Interviewer: The target is UPF0235 protein Ppha_2415 from Pelodictyon phaeoclathratiforme: MIELREKNGSAVFVVKAQPRSSKSRVCGLYNGGLKVNLKAAPVDDAANRECCELFSKLFRIPPSRVHILSGQSSRTKTVMVEGISSKAAALVLEPFG

The starting antibody Fv, its heavy (HC) and light (LC) chains each numbered sequentially, is: VH: QVQLVQSGGGLVQPGGSLRVSCAASGFLISLFDMDWVRQAPGKGFEWVGRSRNEIDSYTTEYAASVRGRFTISRHTSEDLLYLELNTVKTEDTAVYFCARTVTTPTSDSDIYLFTDIWGQGTMVTVSS VL: DIQMTQSPSSVSASVGDRVIITCRASQGISDNLAWYQQKPGRAPRLLIYDSDLLKSGVPSRFSGRGSGTEFTLTINSLQPEDFATYYCQQTKSSSLTFGGGTKVEIK

In silico complex, binder last:
Amino acid sequence: MIELREKNGSAVFVVKAQPRSSKSRVCGLYNGGLKVNLKAAPVDDAANRECCELFSKLFRIPPSRVHILSGQSSRTKTVMVEGISSKAAALVLEPFG
Amino acid sequence: QVQLVQSGGGLVQPGGSLRVSCAASGFLISLFDMDWVRQAPGKGFEWVGRSRNEIDSYTTEYAASVRGRFTISRHTSEDLLYLELNTVKTEDTAVYFCARTVTTPTSDSDIYLFTDIWGQGTMVTVSS
Amino acid sequence: DIQMTQSPSSVSASVGDRVIITCRASQGISDNLAWYQQKPGRAPRLLIYDSDLLKSGVPSRFSGRGSGTEFTLTINSLQPEDFATYYCQQTKSSSLTFGGGTKVEIK
């Protein structure tokens, strides 16, 4: 089950990034959060942009509304989807976990 | 929790009409593409058609074998999906499954589809 | 349409065996392939999508490999509940073509 928190109307969840993958994709459940594969190195701004683009496409919101709240240089990242409630996010993420 | 429960089906004569219904619980069908897939007795699967999600304005597409004869529709606020079979032929005899299809992104700008929740199936028999 | 060819059509195996099922596409489909398990009288169950991603709740003894036109499903240590028919499905085109199936039977 994916653990979701809400901050000012926006869902927040943990992402575990697997860097230097052949392609970028959402993989599935990881300890209450989501595992993702990213092509870029984990400490690279490109990896954070890749991560935001994945969730932008998944939640169908602009990339500017996906934020890395912490873990910008870490494989473990805290992600916020601006303007998507925790209930709404749970519906979108349910197939993965 | 999440499930698709089907109803309708049964016996229909060639040239006749029949409706199969599919009710979702535990999720909103507006968020997903919804597919119909059939399995003739003792055979494999054949995709029948799709109603796309809200972002794509619920547009529909059909396999060539059923285009012009079958109609997929939604009652989205009730999380209901329908398949109307018209002008049926004996080769339409099959178990009909509704299914939820999820789109997920990749870095190569492609998206991929997977069909993760299936209804229990509804038998439609076309016989004179 | 993209045609999917599965082999073998059936396999007899014992509990604990490693079973390998092959699926071949008539044209390149990149990683757009899913694997399903179906037991008699039941709806199919999604096992693997995007060629190698294990669906949540599916045992880790199932694994998928392949890209392009050649794909495999491997069951590493067959369990009694794994006797079923397995289908591949291409997900590159919207028509969602399926393989003909592989029946895994108890020896």
């Amino acid at each position: 089950m994916i653990e979701l928190r809400e901050k000012n109307g926006s869902a927040v969840f943990v992402v575990k990034a697997q860097p230097r993958s052949s392609k970028s994709r959402v993989c599935g459940l990881y300890n209450g959060g989501l595992k993702v594969n990213l092509k870029a190195a984990p400490v690279d701004d490109a990896a954070n942009r890749e991560c935001c683009e994945l969730f932008s496409k998944l939640f169908r919101i602009p990339p500017s509304r996906v934020h890395i709240l912490s873990g910008q240089s870490s494989r473990t990242k805290t992600v916020m989807v601006e303007g998507i409630s925790s209930k709404a996010a749970a519906l979108v993420l349910e197939p993965f976990g | 929790q999440v499930q698709l429960v089907q109803s309708g089906g049964g016996l229909v004569q060639p040239g006749g009409s029949l409706r199969v219904s599919c009710a979702a619980s535990g999720f909103l069908i507006s968020l997903f593409d919804m597919d119909w897939v059939r399995q003739a007795p003792g055979k494999g699967f054949e995709w029948v058609g799709r109603s796309r999600n809200e972002i794509d304005s619920y547009t529909t597409e059909y396999a060539a074998s059923v285009r012009g004869r079958f109609t997929i529709s939604r009652h989205t606020s009730e999380d209901l999906l329908y398949l109307e079979l018209n002008t049926v032929k004996t080769e339409d005899t099959a178990v009909y499954f509704c299914a939820r299809t999820v789109t997920t992104p990749t870095s190569d700008s492609d998206i991929y589809l997977f069909t993760d929740i299936w209804g229990q199936g509804t038998m439609v028999t076309v016989s004179s | 349409d993209i045609q999917m060819t599965q082999s073998p059509s059936s396999v007899s195996a014992s509990v604990g065996d490693r079973v390998i099922i092959t699926c071949r596409a008539s044209q390149g489909i990149s990683d757009n392939l899913a694997w399903y398990q179906q037991k008699p009288g039941r709806a199919p169950r999604l096992l693997i999508y995007d060629s190698d991603l294990l669906k949540s709740g599916v045992p880790s003894r199932f694994s998928g490999r392949g890209s392009g036109t050649e794909f495999t499903l491997t069951i590493n240590s067959l369990q009694p509940e794994d006797f079923a028919t397995y289908y591949c499905q291409q997900t590159k085109s919207s028509s969602l073509t399926f393989g003909g199936g592989t029946k895994v039977e108890i020896k």

Designer: All structures here, and the binding outcomes drawn from them, are computed rather than measured.

Interviewer: The first candidate is HC R100V + HC P105E + LC S56Y. What do the original residues touch?

Designer: HC R100 forms a salt bridge with target E94, HC P105 rests against target L54, K57 and L58, and LC S56 grazes target F96 and G97. Predicted binding is far weaker than for the start, which remains the template. No reliable pose emerges. Losing the salt bridge or putting a charge beside leucines could be responsible.

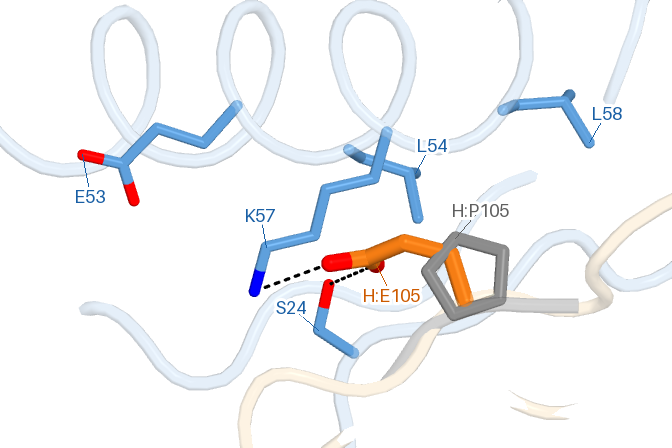
HC P105E near target L54, K57 and L58, with the old side chain gray, the new one orange and target residues blue. Dashes in these pictures mark polar contacts in a single prediction; the description keeps to bonds found in a majority of the models.

Interviewer: What about HC D110K, in CDR-H3?

Designer: The aspartate has no steady target contact. Predicted affinity is much lower. The lysine finds no partner either, but the pose shifts: HC T104 leaves target F96, and LC D50 and LC D52 lose bonds to target R25. A positive charge may be unwelcome in a loop facing basic target residues.

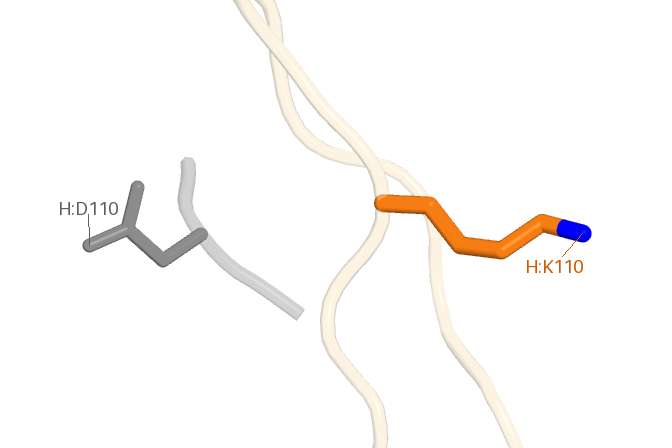
HC D110K, with no target residue close enough to draw.

Interviewer: And HC D116N, at that loop's base?

Designer: The aspartate only brushes target P95. This candidate is predicted to bind more weakly. Asparagine makes the same faint contact, so the contacts don't explain the loss.

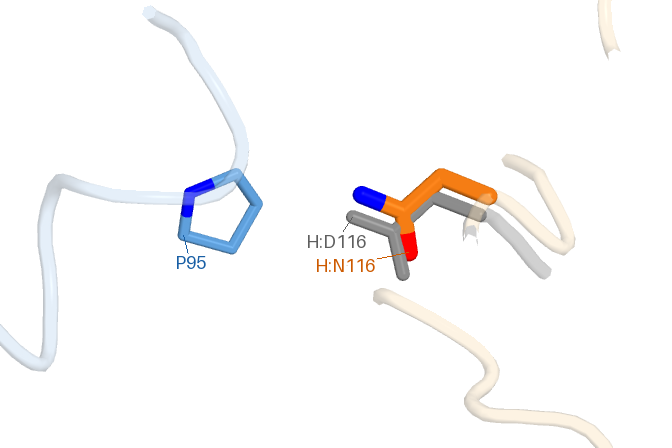
HC D116N beside target P95.

Interviewer: How does HC D33N + HC T104A + HC S109G fare?

Designer: HC D33 has no steady partner, HC T104 lies against target F96, and HC S109 skims target K57. The modelled interface improves, and this becomes the template. The new residues make the same contacts, while HC D116 now sits near the like-charged target E94. Smaller side chains might help CDR-H3 settle, but no single change can take the credit.

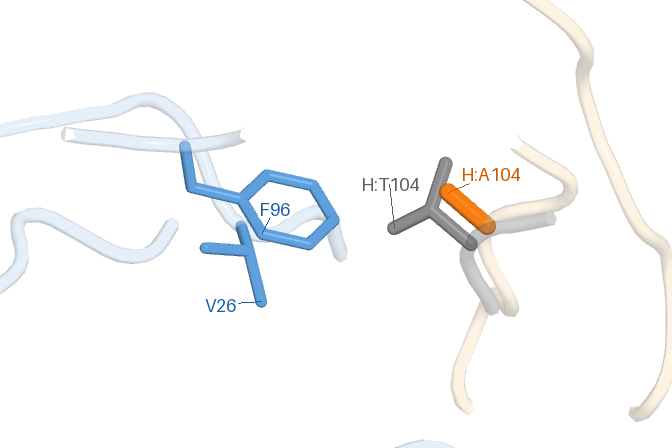
HC T104A with target V26 and F96.

Interviewer: What happens with HC N33D + HC S107A + LC S51A + LC K92Y?

Designer: Of these, only HC S107 engages the target, hydrogen-bonding to its S24. The combination is predicted to be very damaging. The pose moves, leaving HC A107 without a steady contact. Packing appears at target L91 and R60, but CDR-H3 loses contacts with target F96, L58 and R25. Any of the changes could drive that shift.

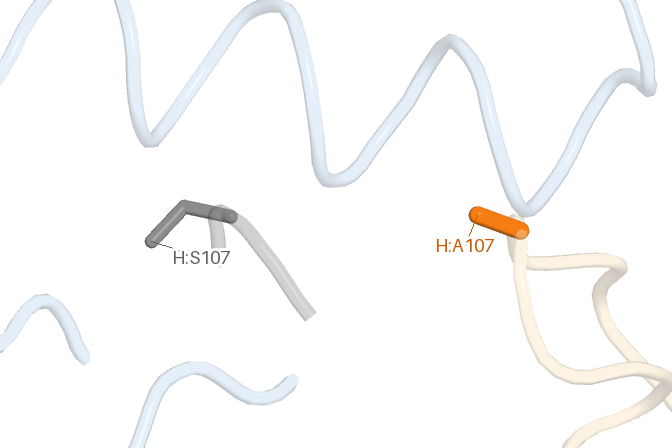
HC S107A, with no target residue near enough to show.

Interviewer: And HC L28K + HC F32L + HC N53D + HC S107K?

Designer: HC L28 grazes target L91, HC F32 packs against target P95, HC N53 has no steady partner in this template, and HC S107 bonds to target S24. Predicted affinity is lower. HC D53 gains a salt bridge to target R60, and HC K107 contacts target S24 and E50, but HC L32 loses the proline. Removing the aromatic ring may outweigh those gains.

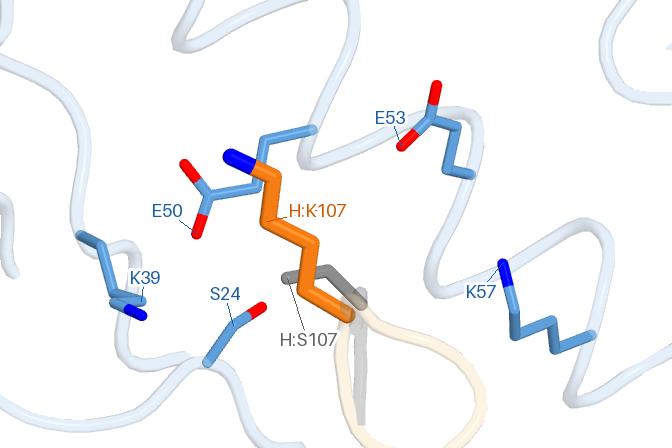
HC S107K with target S24, K39, E50, E53 and K57.

Interviewer: What does HC S107A do alone?

Designer: It removes the hydroxyl from the serine that bonds to target S24. The candidate is predicted to bind more tightly and becomes the template. Alanine makes backbone hydrogen bonds with target S24 and K57 and nestles against target L54. A methyl group probably suits that leucine while leaving the backbone room to bond. The earlier loss with this change therefore seems to depend on its companions.

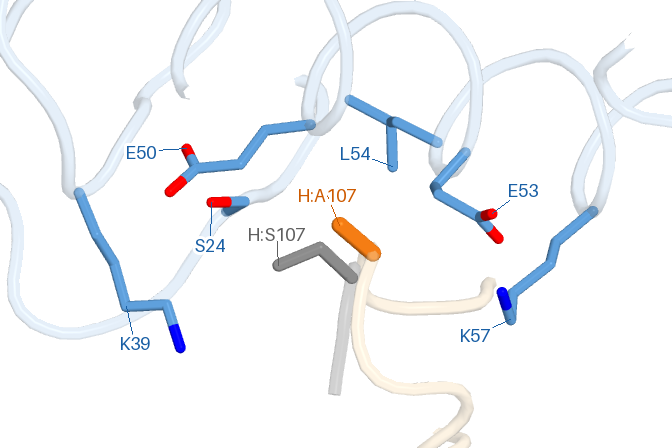
HC S107A among target residues including S24, L54 and K57.

Interviewer: What about HC I55P, in CDR-H2?

Designer: The isoleucine leans on target R60. The change is predicted to be tolerated, with no clear gain, so the template stays. Proline keeps the contact, suggesting that either nonpolar side chain serves.

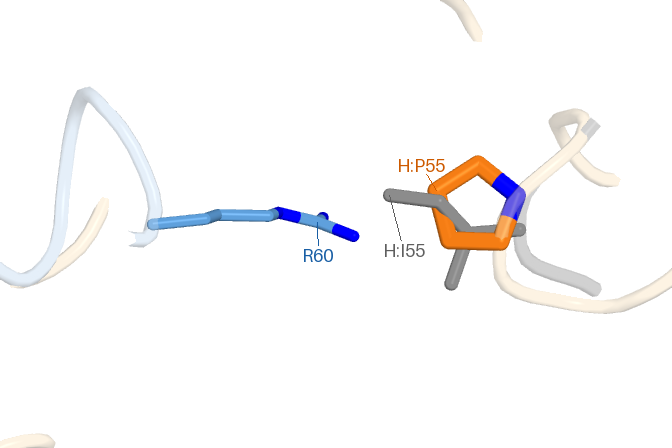
HC I55P beside target R60.

Interviewer: How about HC D110T + LC D31T + LC S51A + LC S95P?

Designer: Only LC D31 has a steady contact, a salt bridge to target K23. Predicted affinity is about the same, and the template is kept. LC T31 hydrogen-bonds to that lysine and packs against it, perhaps compensating for the bridge. In this combination, HC position 110 also accepts a neutral residue.

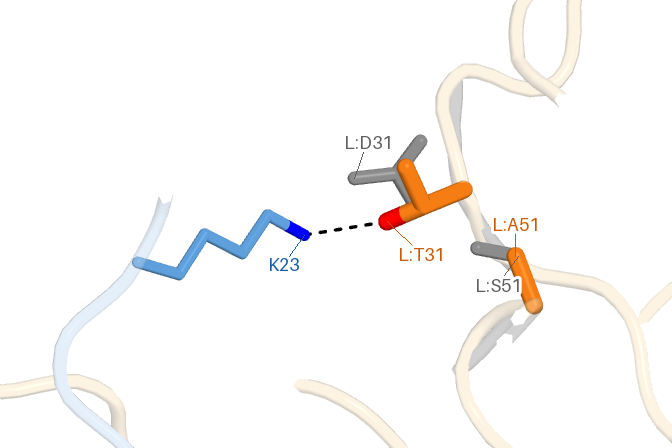
LC D31T and LC S51A with target K23.

Interviewer: What comes of HC L28P + HC L31M + HC F32Y + LC S94T?

Designer: Both CDR-H1 leucines lightly touch target L91, HC F32 meets target P95, and LC S94 has no steady partner. Predicted binding is stronger, making this the template. HC M31 now packs against target L91 and V92, while the other positions keep their roles. Methionine's flexible reach into that hydrophobic patch is a plausible cause, though it isn't isolated.

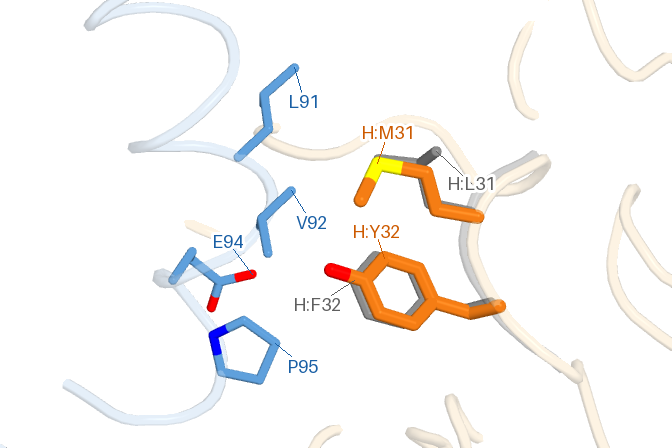
HC F32Y and HC L31M with target L91, V92, E94 and P95.

Interviewer: And HC I55M + HC R100H + HC D108E?

Designer: HC I55 contacts target R60, HC R100 pairs with target E94 and lies against P95, and HC D108 forms a salt bridge with target K39. The modelled interface deteriorates sharply, leaving no dependable pose. Histidine is shorter than arginine and mostly neutral, so a broken bridge to target E94 is one suspect.

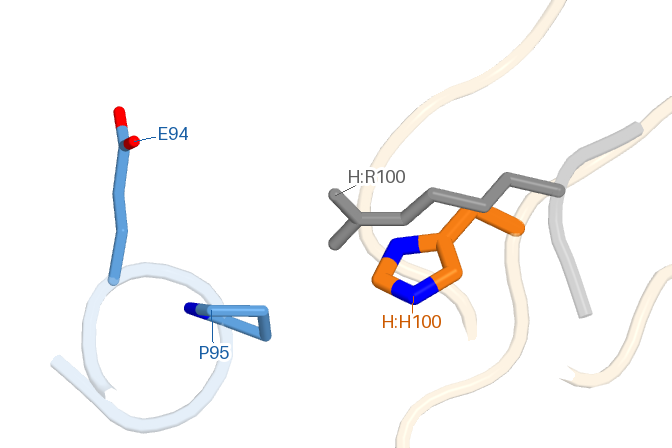
HC R100H with target E94 and P95.

Interviewer: What about HC Y32M + HC A107Y + LC L53R?

Designer: HC Y32 covers target P95, HC A107 fits among target S24, L54 and K57, and LC L53 rests on target R25 and C27. Predicted affinity is far lower. HC M32 retains the proline contact, but HC Y107 lies against target E50 and E53 instead, and LC R53 approaches the positive target K35. The bridge to target K39 also disappears. Crowding and charge repulsion may both contribute.

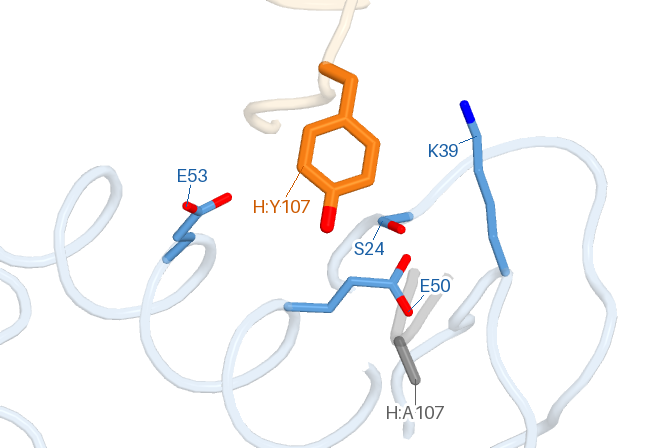
HC A107Y with target S24, K39, E50 and E53.

Interviewer: How does HC D116V turn out?

Designer: The aspartate still only skims target P95. Valine is predicted to be severely damaging, and the antibody cannot be placed with confidence. Since asparagine is also unfavorable, I infer that the carboxylate supports the base of CDR-H3, perhaps by positioning HC R100.

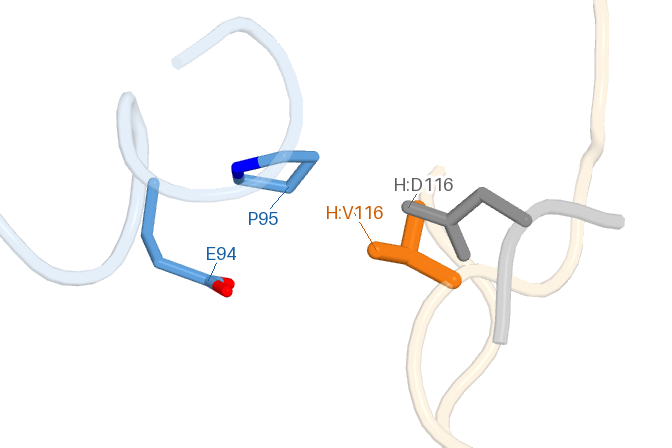
HC D116V near target E94 and P95.

Interviewer: And HC F27R + HC Y32R + LC D50E + LC L54M?

Designer: HC F27 brushes target E94, HC Y32 sits on target P95, LC D50 bridges target K23 and R25, and LC L54 grazes target C27. The candidate is predicted to bind much more weakly. Without a trustworthy pose, the cause is uncertain: it trades aromatic rings for charges and lengthens a well-connected acid.

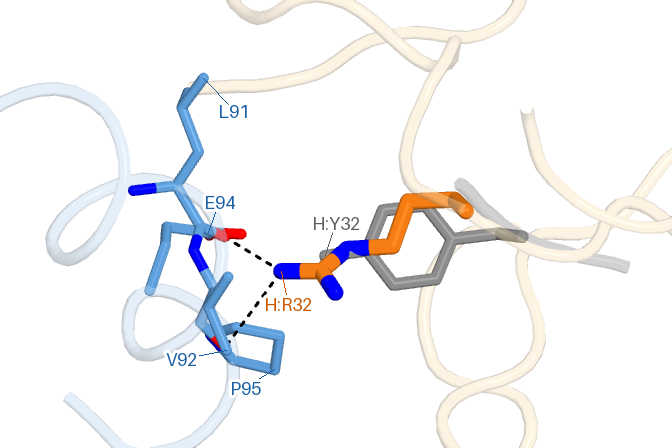
HC Y32R with target L91, V92, E94 and P95.

Interviewer: What happens with HC Y32F + HC V102I + HC A107S + HC G109S?

Designer: HC Y32 and HC V102 press on target P95, HC A107 engages target S24, L54 and K57, and HC G109 just reaches that lysine. Predicted binding is weaker. HC I102 keeps its contact, but HC F32 loosens, HC S107 holds only target S24, and HC S109 has no steady partner. New contacts elsewhere, including a bridge from HC D56 to target R60, apparently don't make up for reversing earlier changes.

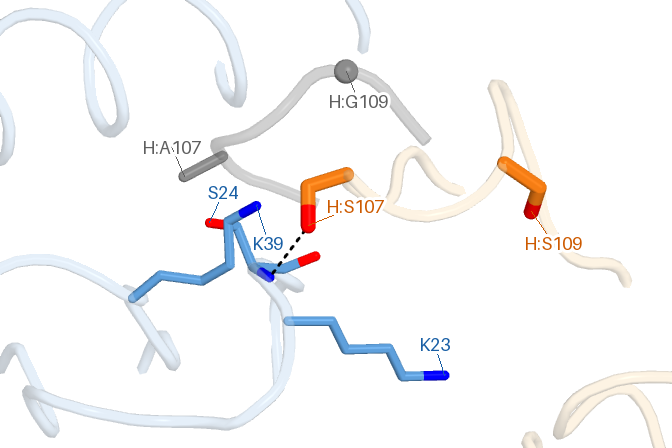
HC A107S and HC G109S with target K23, S24 and K39.

Interviewer: How about HC I55Q + HC R100F + HC D116V?

Designer: HC I55 touches target R60, HC R100 holds target E94 and P95, and HC D116 grazes that proline. Predicted affinity is much lower, with no reliable pose. HC D116V alone has a similar effect, so any added cost of losing the arginine can't be separated.

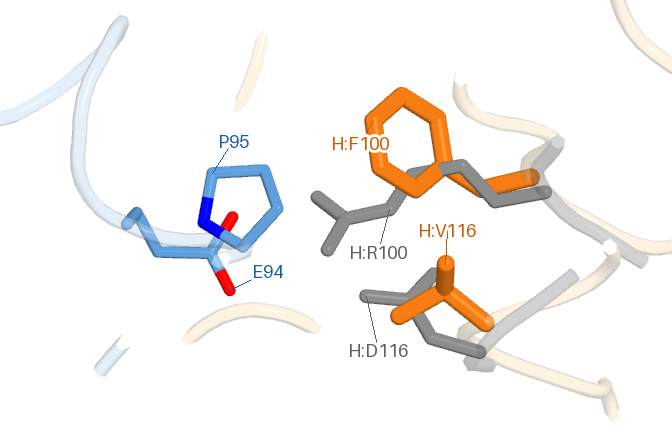
HC R100F and HC D116V overlaid on the template's pose, with target E94 and P95.

Interviewer: And HC P105I + HC T106I + LC D31G + LC L53S?

Designer: HC P105 lies against target K57 and L58, and HC T106 skims target K23, S24, R25, L54 and K57. LC D31 pairs with target K23, and LC L53 covers target R25 and C27. The modelled interface deteriorates greatly, and no convincing pose remains. The isoleucines may distort CDR-H3, while the LC changes remove charge and packing.

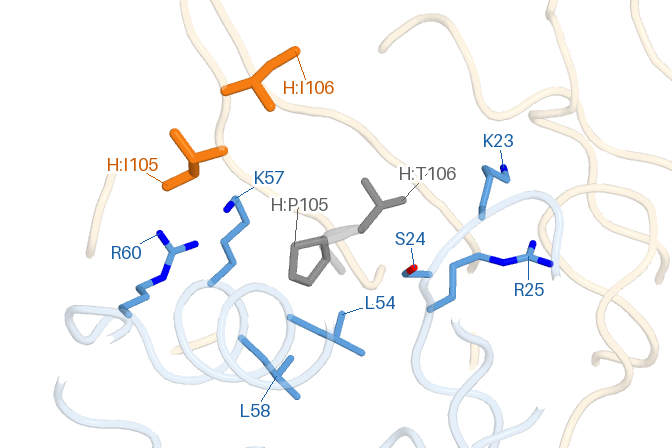
HC T106I and HC P105I overlaid on the template's pose, with target residues including S24, L54, K57 and L58.

Interviewer: Which design comes out best overall?

Designer: The template carrying HC L28P + HC L31M + HC F32Y + HC D33N + HC T104A + HC S107A + HC S109G + LC S94T. It is predicted to bind far more tightly than the start, with a confidently modelled interface.

Its sequence is: VH: QVQLVQSGGGLVQPGGSLRVSCAASGFPISMYNMDWVRQAPGKGFEWVGRSRNEIDSYTTEYAASVRGRFTISRHTSEDLLYLELNTVKTEDTAVYFCARTVTAPTADGDIYLFTDIWGQGTMVTVSS VL: DIQMTQSPSSVSASVGDRVIITCRASQGISDNLAWYQQKPGRAPRLLIYDSDLLKSGVPSRFSGRGSGTEFTLTINSLQPEDFATYYCQQTKSTSLTFGGGTKVEIK

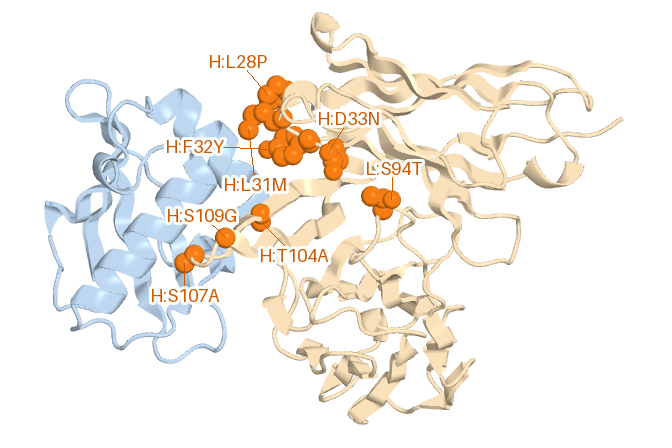
The whole final complex, with the target pale blue, the binder pale orange and side chains that differ from the start as orange spheres.

Interviewer: What does this target want from a binder?

Designer: The predictions favor hydrophobic cover over target L91, V92, P95 and F96, supplied by HC M31, HC Y32, HC V102, HC A104 and HC F114, with HC R100 pairing with target E94. Against target L54, K57 and L58, they favor compact residues: HC P105 and especially HC A107, the only gain traced to a single change.

The basic target residues K23, R25 and K39 are met by acids at LC D31, LC D50, LC D52 and HC D108, though threonine appears acceptable at the first. LC L53 adds nonpolar packing beside them.

The predictions argue against lysine at HC position 110 and against replacing HC D116, although neither position has much target contact. Less certainly, since those changes come in groups, they disfavor losing HC R100 or HC P105, bulk at HC position 107, and polar or charged replacements for LC L53.